User: The target is a three-helix bundle dimerization domain-containing protein from Microbacterium: MSATNPHDEYEALLYATERLLRRFPDVAEEAILQLIAGEVATFDHAKFRDYVPVLVEGRVRRQLQRTARGTAADTLLAS

The starting antibody Fv, with heavy (HC) and light (LC) chains each numbered sequentially: VH: QVQLVQSGAEVKKPGSSVKVSCKASGYNITLYPIHWVRQAPGQGLEWMGWISFSNGNTQYNEKFKGRVTITADKSTSTAYMELSSLRSEDTAVYYCARGRFALEYWGQGTTVTVSS VL: DIQMTQSPSSLSASVGDRVTITCKASQNIDIFLAWYQQKPGKAPKSLISSASSLRSGVPSRFSGSGSGTDFTLTISSLQPEDFATYFCQQYRTRPPTFGQGTKVEIK

Predicted starting complex, target first:
């Protein structure tokens, strides 16, 4: 497979970011951007980059979903 | 507090080079690239390129035909923009800015004057 | 490159007026548009990203709207501190490109 050209990865990350912002409107934009930046950094040395945006989006989405579930669980334990 | 502090004004002759510094503080610099944007007198804003502190990766606006070099020193939290083969039309204010997509924080600007 | 065209190039208005500035992209940029304010001798200041998302600390009299190619910045009640030049910027596609600016003068 050919390497993703930089404009394709940039645009893919831009759209992935927008999807996450829309899906989690109660989470601060800066928090989502920090999570995305952190996950992108884990791929800084990857030679095969075609799936970086998909993997980043999936990892951040699951982190945000777990935080939402953890908050609900914490509320139940406190009661 | 996010801060971007740039080096001071420069007066240069045509054909020389200028190197502008931008010291970043108040955030984890490995999470956000630094962009360089310039503004000539009476003109709009023009994106020059960016650098990641985490791995040194850069991208440049092809308009500058390889005259621009952007570097970073993670140990001093400082990014640099060097513009070579200066011409009078390179007279401008040069800004650094932080952002992954939109440019959220800006340095104070560095005036570079190129005159004979 | 994507061309960004602002209208008007300049305007004069009174304190309390509603001011509207438009920005048109030469290609579809979806919502990936930012607005900046620049006062004389100062760096640009970010006001809005994603066409309509107001940056923290920016007064609520500023708002943005639009998608695709046509975008609007509105100041609902102009204040003396709003004298400045305003720029739009697309960031859907690199290189990011800016509008030529709209100078807002207070009568």
């Amino acid at each position: 497979m050919s390497a993703t050209n930089p404009h394709d990865e940039y645009e893919a990350l831009l759209y992935a970011t927008e999807r996450l912002l829309r899906r989690f409107p109660d989470v601060a934009e800066e928090a989502i951007l920090q999570l995305i930046a952190g996950e992108v950094a884990t791929f800084d040395h990857a030679k095969f980059r075609d799936y970086v945006p998909v993997l980043v989006e999936g990892r951040v989405r699951r982190q945000l979903q777990r935080t939402a579930r953890g908050t609900a669980a914490d509320t139940l334990l406190a009661s | 507090q996010v801060q971007l502090v740039q080096s001071g004004a420069e007066v240069k002759k045509p054909g020389s080079s200028v190197k502008v510094s931008c010291k970043a503080s108040g955030y984890n610099i490995t999470l956000y690239p630094i962009h360089w944007v310039r503004q000539a007198p009476g003109q709009g804003l023009e994106w020059m390129g960016w650098i990641s502190f985490s791995n040194g990766n850069t991208q440049y606006n092809e308009k500058f035909k390889g005259r621009v070099t952007i570097t970073a020193d993670k140990s001093t939290s400082t990014a640099y923009m060097e513009l070579s083969s200066l011409r009078s039309e390179d007279t401008a204010v040069y800004y650094c800015a932080r952002g992954r997509f939109a440019l959220e924080y800006w340095g104070q600007g560095t005036t570079v004057t190129v005159s004979s | 490159d994507i061309q960004m065209t602002q209208s008007p190039s300049s305007l004069s208005a009174s304190v309390g007026d509603r001011v509207t500035i438009t920005c048109k992209a030469s290609q579809n940029i979806d919502i990936f548009l930012a607005w900046y304010q620049q006062k004389p001798g100062k760096a640009p200041k970010s006001l809005i990203s994603s066409a309509s998302s107001l940056r923290s600390g920016v007064p609520s009299r500023f708002s943005g709207s639009g998608s695709g190619t046509d975008f609007t910045l509105t100041i609902s009640s102009l204040q003396p501190e709003d004298f400045a030049t305003y720029f739009c910027q697309q960031y859907r596609t690199r290189p990011p490109t800016f509008g030529q600016g709209t100078k807002v003068e207070i009568k």

Expert: Every structure and binding outcome here comes from computation rather than experiment.

User: True or false: a design with HC S54→Q and LC F32→R, Y91→L and R94→Q is predicted to bind about as well as the start.

Expert: False; predicted binding is worse. Originally, HC S54 hydrogen-bonds to target D44, LC F32 lies against target L14, Y15 and E18, and LC Y91 and R94 meet target Y10. The variant has no reliable pose, and no single swap can be blamed.

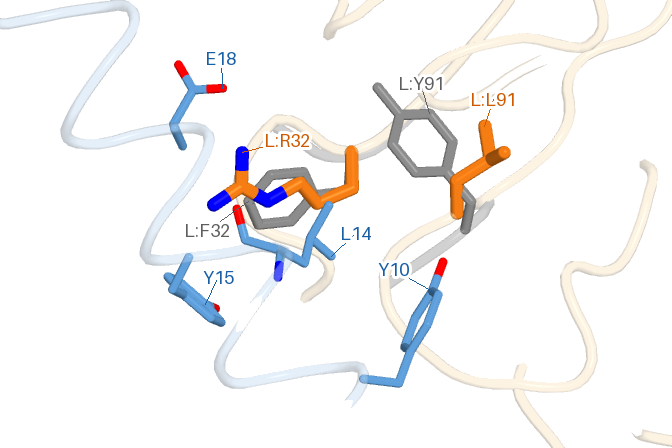
LC F32→R and Y91→L overlaid on the earlier pose near target Y10, L14, Y15 and E18, with old side chains gray, new ones orange and target residues blue. In every panel, a dashed line is a polar contact in that particular model; the text goes by what most predictions agree on, which may be fewer bonds.

User: Would LC Y91→F alone help or hurt?

Expert: It is predicted to hurt badly. This CDR-L3 tyrosine touches target L14 and hydrogen-bonds through its backbone to target Y10. Phenylalanine could in principle do both, so these contacts don't explain why the model finds no convincing pose.

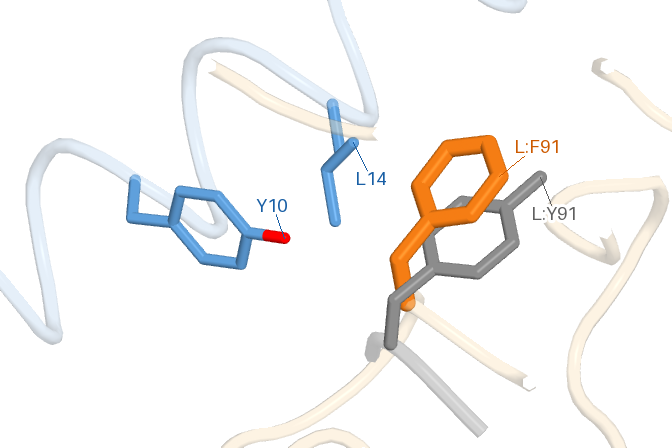
LC Y91→F beside target Y10 and L14.

User: What is the net effect of HC L31→N, R100→Y and F101→S with LC Y91→L?

Expert: A large predicted loss, with no dependable pose. HC L31 rests on target A37, and HC F101 in CDR-H3 covers target Y10, L13, L14 and T17. Serine plausibly leaves that largely hydrophobic patch bare, though the other swaps may contribute.

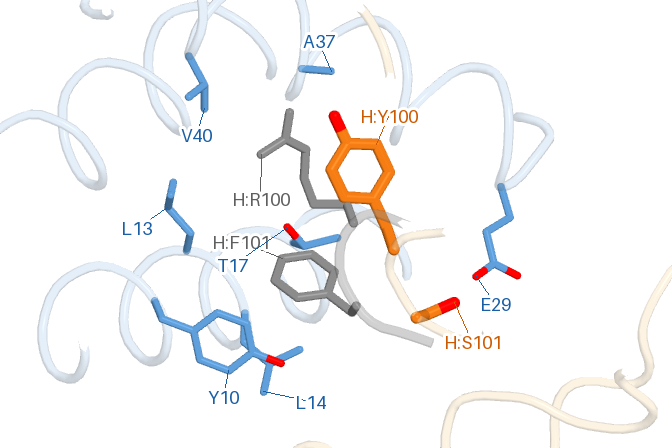
HC F101→S and R100→Y on the earlier pose, near target Y10, L13, L14, T17 and A37.

User: Is HC S54→D with LC S50→P, S53→N and Y91→F harmful or helpful?

Expert: Very harmful, the model suggests, and the pose is uncertain. Aspartate at HC 54 could repel the serine's partner, target D44, but LC Y91→F already causes a large predicted loss alone.

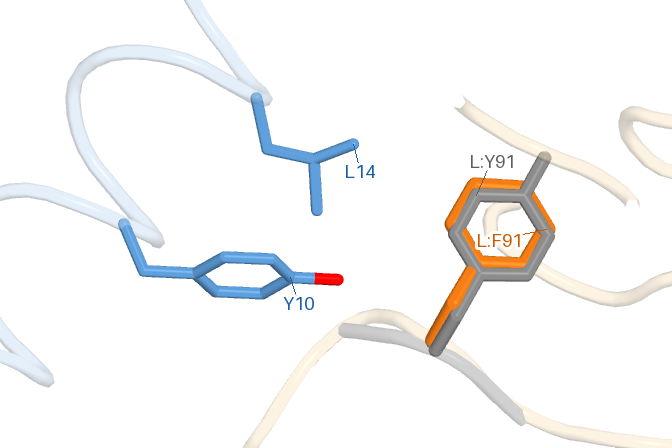
LC Y91→F on the earlier pose, beside target Y10 and L14.

User: Is the HC Y32→F design worse than the start?

Expert: No, it is predicted to bind better, and becomes the current lead. The CDR-H1 tyrosine only grazes target E30, L33 and Q34, whereas phenylalanine settles against L33 and Q34. HC R98 also gains a salt bridge to target E30. Shedding the hydroxyl may let the ring sit closer.

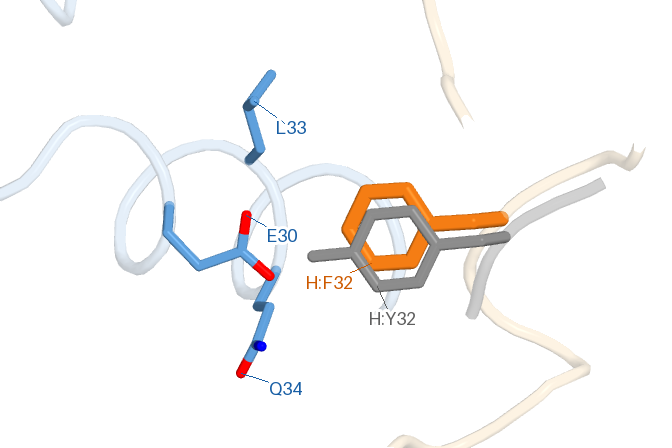
HC Y32→F beside target E30, L33 and Q34.

User: True or false: adding LC I31→Y, F32→A, R92→Y and R94→L leaves predicted binding about equal.

Expert: False; it is far worse in the model. LC Y92 hydrogen-bonds to target Y15, and LC L94 reaches target H7 and Y10. But LC 31 loses its hold on target E18, and alanine at LC 32 merely brushes target L14. The CDR-L1 losses probably outweigh the gains.

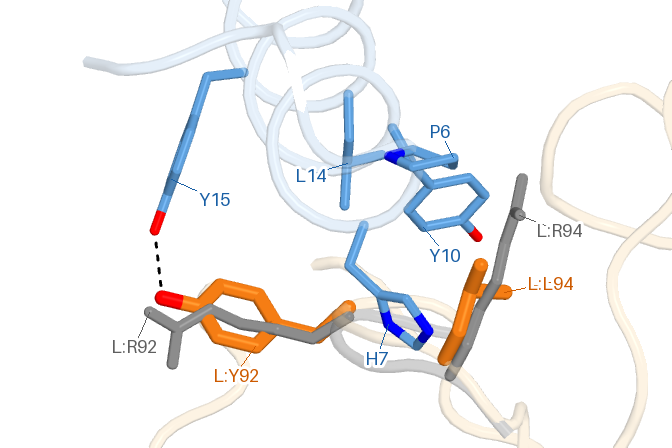
LC R92→Y and R94→L near target H7, Y10, L14 and Y15.

User: Would LC S53→Y help or hurt?

Expert: Neither, really, by prediction, so it isn't kept. This CDR-L2 serine has no lasting contact, while tyrosine leans on target E29. Other packing shifts, and LC S49 loses its hydrogen bond to E29, so gains and losses may cancel.

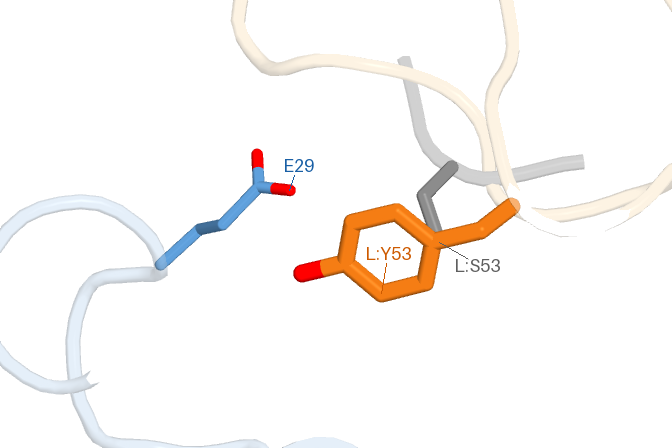
LC S53→Y beside target E29.

User: What is the net effect of LC P96→Y?

Expert: A large loss in predicted binding. The proline makes no consistent target contact. Tyrosine hydrogen-bonds to target E11, but the antibody docks differently. Proline may help by holding CDR-L3 in shape.

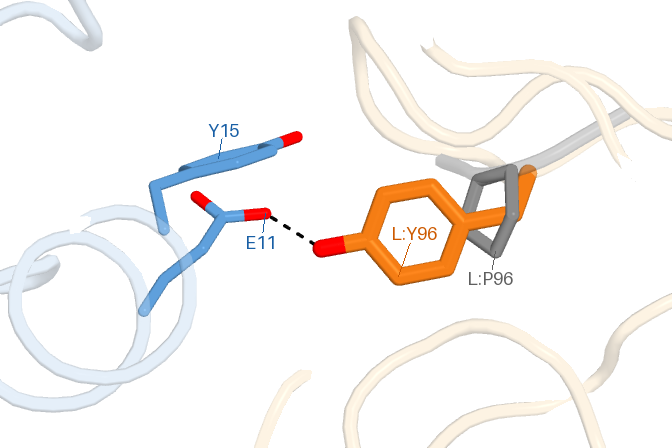
LC P96→Y near target E11 and Y15, with the old binder laid onto the new pose.

User: Is LC D30→N, I31→F, F32→S and S50→L a harmful or helpful set?

Expert: Strongly harmful, as modelled. LC 30 loses its hydrogen bond to target Y15, and LC 31 only skims target E18. LC S32 hydrogen-bonds to E18 but gives up the ring's broad packing, while LC L50 trades a hydrogen bond to E18 for contact with it and target L21. Weaker coverage of Y15 is a likely cost.

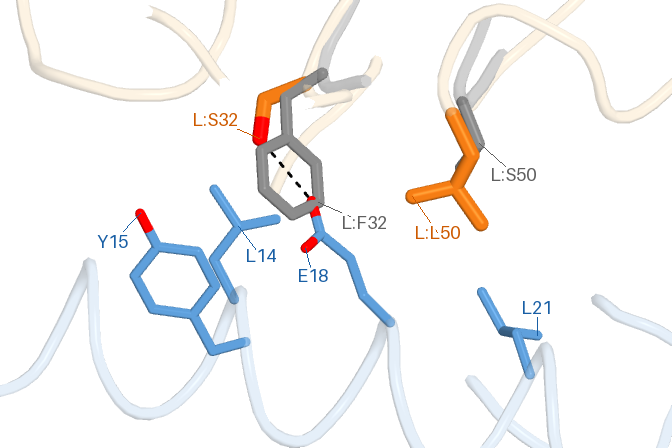
LC F32→S and S50→L near target L14, Y15, E18 and L21.

User: Is the LC R92→H design worse than the current lead?

Expert: No, predicted binding is equivalent. In the current lead, arginine only lightly touches target Y10, E11, L14 and Y15. Histidine lies against Y15 and hydrogen-bonds to it without an evident benefit, so arginine stays.

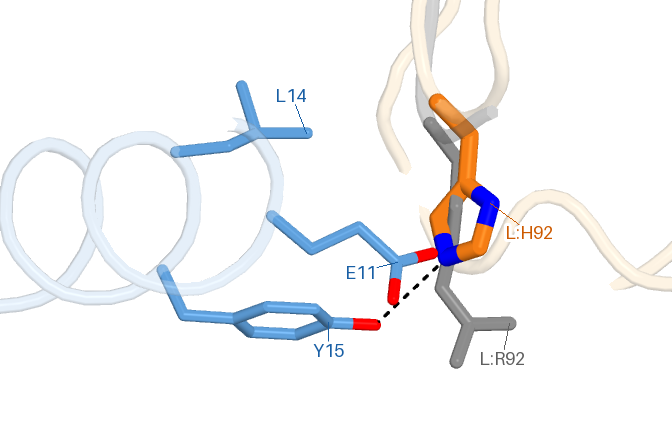
LC R92→H beside target E11, L14 and Y15.

User: True or false: the LC S50→E design and the current lead are expected to bind about equally.

Expert: False; the variant is predicted to be far worse and has no trustworthy pose. The serine hydrogen-bonds to target E18, with target E29 nearby. A longer, negative side chain probably meets repulsion there.

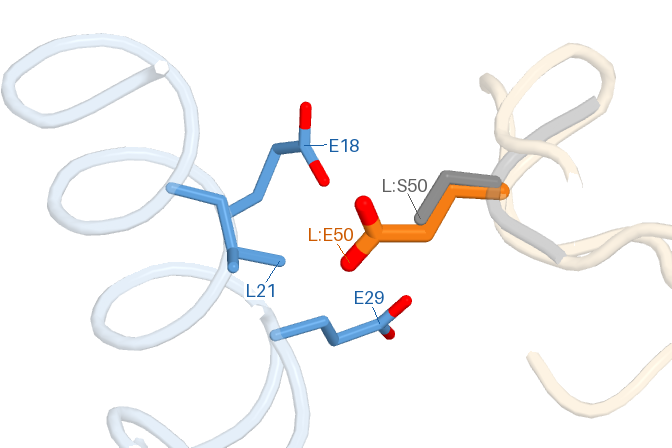
LC S50→E on the earlier pose, near target E18, L21 and E29.

User: Would HC F101→S with LC F32→Y, Y91→F and R92→P help or hurt?

Expert: Hurt, severely, with no settled pose predicted. Three rings that meet target L14 change together, and proline may distort CDR-L3. Since LC Y91→F is included, the others' effects can't be separated.

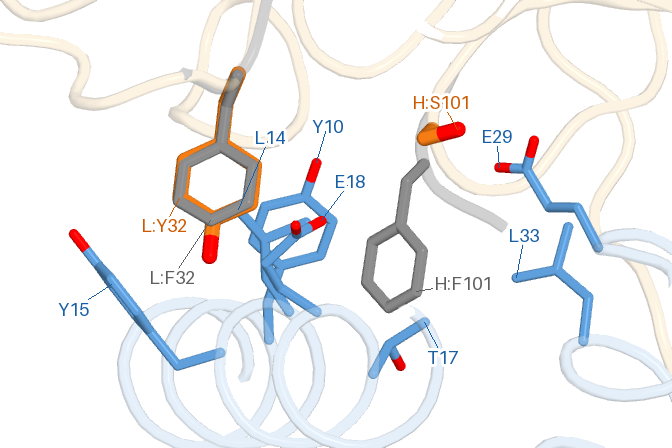
HC F101→S and LC F32→Y on the earlier pose, near target Y10, L14, Y15, T17 and E18.

User: What is the net effect of HC R100→S and F101→I with LC S49→D and S50→A?

Expert: A large predicted loss, without a credible pose. The original HC residues contact target A37 and the patch around L14, while the LC serines hydrogen-bond to target E29 and E18. Smaller HC side chains, an aspartate facing E29 and a missing hydroxyl could each contribute.

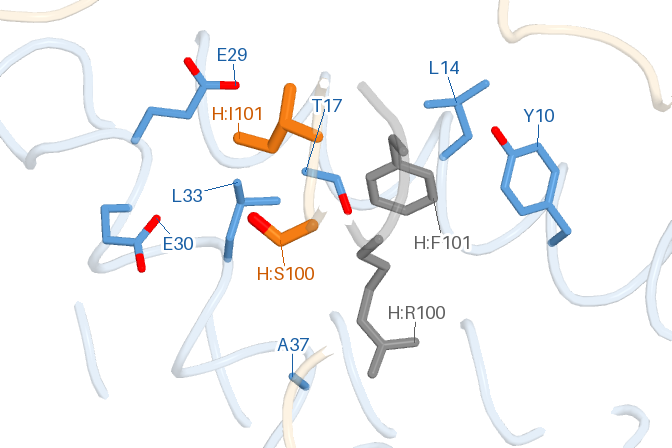
HC F101→I and R100→S on the earlier pose, near target Y10, L14, T17, L33 and A37.

User: Is LC T93→H harmful or helpful?

Expert: Neither, apparently, in the model, and it isn't kept. Threonine just grazes target E11 and histidine makes no stable contact, although LC R92 now lies against E11. The position seems peripheral.

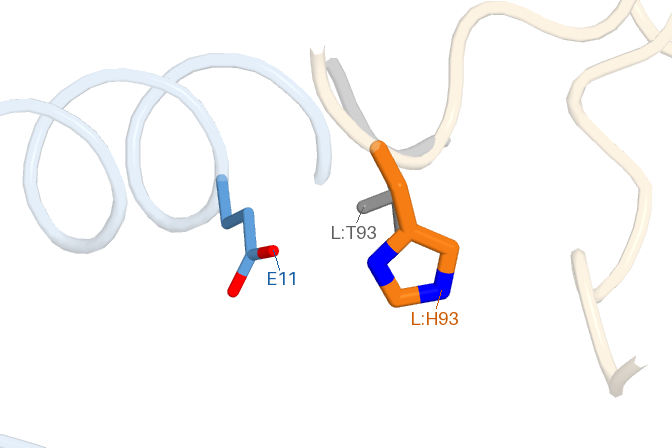
LC T93→H near target E11.

User: Is the LC D30→I design worse than the current lead?

Expert: Yes, predicted binding is worse. Aspartate sits against target Y15 and hydrogen-bonds to it, which isoleucine's side chain cannot do. The isoleucine ends up on target V40 and A41 in a different pose, suggesting the polar contact helps orient the antibody.

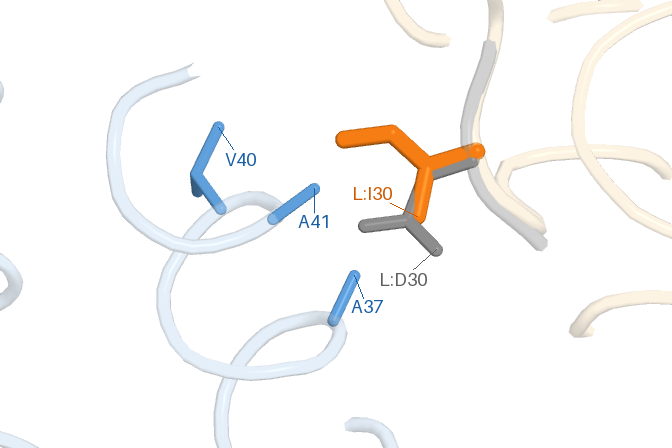
LC D30→I near target A37, V40 and A41, with the old binder laid onto the new pose.

User: True or false: HC S52→R and R100→L with LC S53→Y and T93→S leave predicted binding about equal.

Expert: False; this design is predicted to bind better and becomes the current lead. HC 52 goes from no regular contact to a salt bridge with target D44, and HC N55 gains a hydrogen bond to that residue's backbone. HC L100 touches target I36 as well as A37, a nonpolar surface suited to leucine. LC Y53 meets target L21 and E29, while LC S93 stays marginal. LC S53→Y was neutral alone, so the HC swaps are plausible contributors, but neither is isolated.

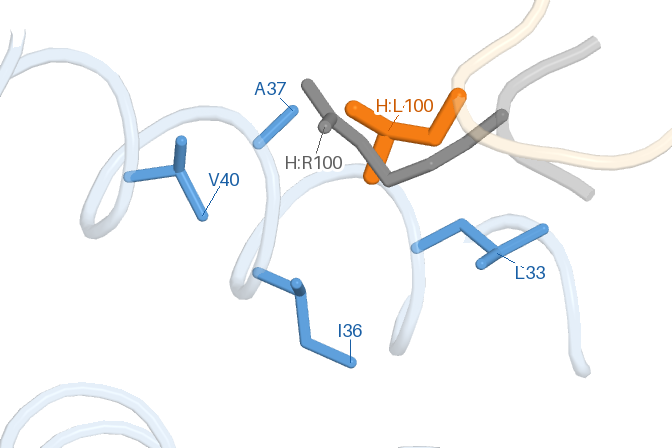
HC R100→L beside target L33, I36, A37 and V40.

User: Would HC N55→Y help or hurt?

Expert: The prediction is that it hurts, so asparagine stays. Tyrosine lies against target D44 and H45 but gives up the hydrogen bond to the D44 backbone. Amid other small contact shifts, this loop seems to favor the polar bond over bulk.

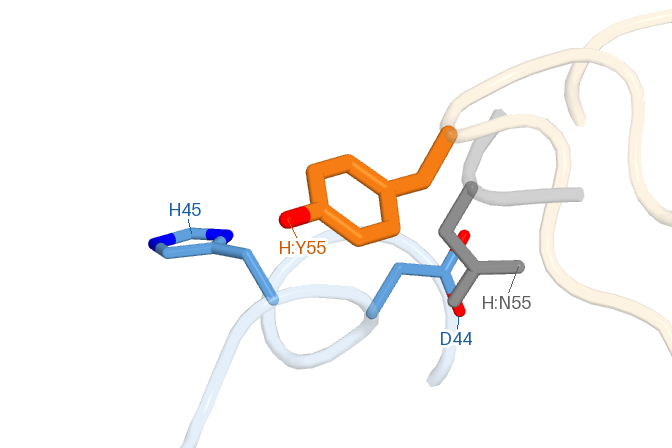
HC N55→Y beside target D44 and H45.

User: What is the net effect of HC L31→Q?

Expert: A net gain in predicted binding, making this the current lead. Leucine contacts only target A37. Glutamine keeps that, adds target G38 and hydrogen-bonds to target Q34, while HC L100 gains target L33. It probably fits because its stem covers small residues while its amide reaches a polar partner.

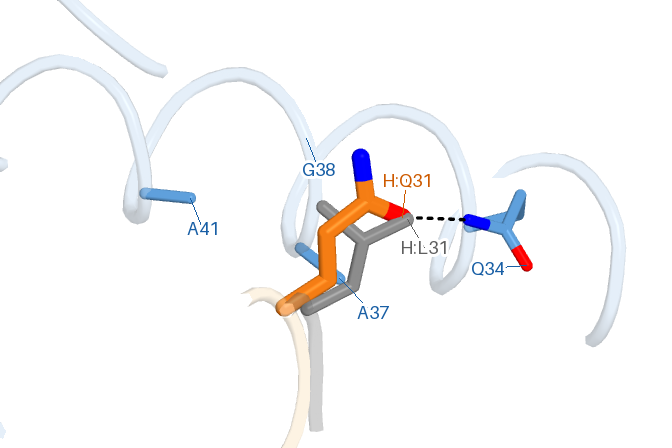
HC L31→Q beside target Q34, A37, G38 and A41.

User: Which design is best overall?

Expert: That one, which has a confidently modelled interface and is predicted to bind far better than the start. It carries HC L31→Q, Y32→F, S52→R and R100→L, plus LC S53→Y and T93→S: VH: QVQLVQSGAEVKKPGSSVKVSCKASGYNITQFPIHWVRQAPGQGLEWMGWIRFSNGNTQYNEKFKGRVTITADKSTSTAYMELSSLRSEDTAVYYCARGLFALEYWGQGTTVTVSS VL: DIQMTQSPSSLSASVGDRVTITCKASQNIDIFLAWYQQKPGKAPKSLISSASYLRSGVPSRFSGSGSGTDFTLTISSLQPEDFATYFCQQYRSRPPTFGQGTKVEIK

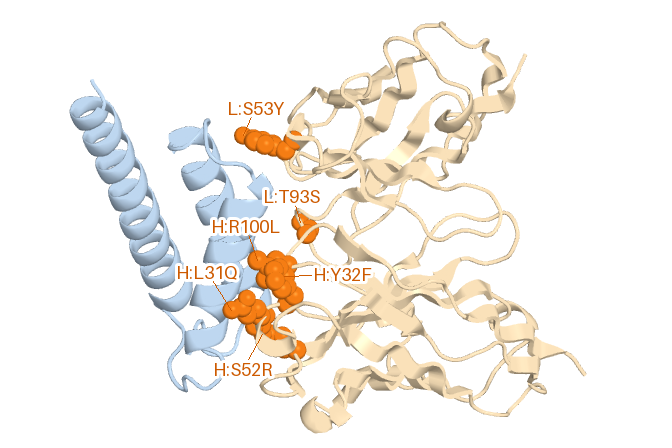
The final complex, with the target pale blue, the binder pale orange and side chains that differ from the start as orange spheres.

User: What does this target want from a binder?

Expert: The predictions favor aromatic rings around target Y10, L14 and Y15, supplied by HC F101, LC F32 and LC Y91. Only the last is tested alone, and even phenylalanine is a poor substitute. Along target L33 to G38, they favor nonpolar packing from HC F32 and L100, with HC Q31 adding a hydrogen bond to target Q34.

Around these patches, the favored design offers positive or neutral polar groups to the target's acids: HC R52, S54 and N55 at D44, LC S49, S50 and R55 at E29 and E30, and LC R92 at E11. LC D30 supplies a hydrogen bond to target Y15. LC 53, 92 and 93 tolerate the single swaps tried.

The predictions argue against negative charge at LC 50, tyrosine in place of LC P96, and trading the hydrogen bonds of LC D30 or HC N55 for packing alone. Shrinking the central rings also looks risky, though that evidence comes from combined swaps.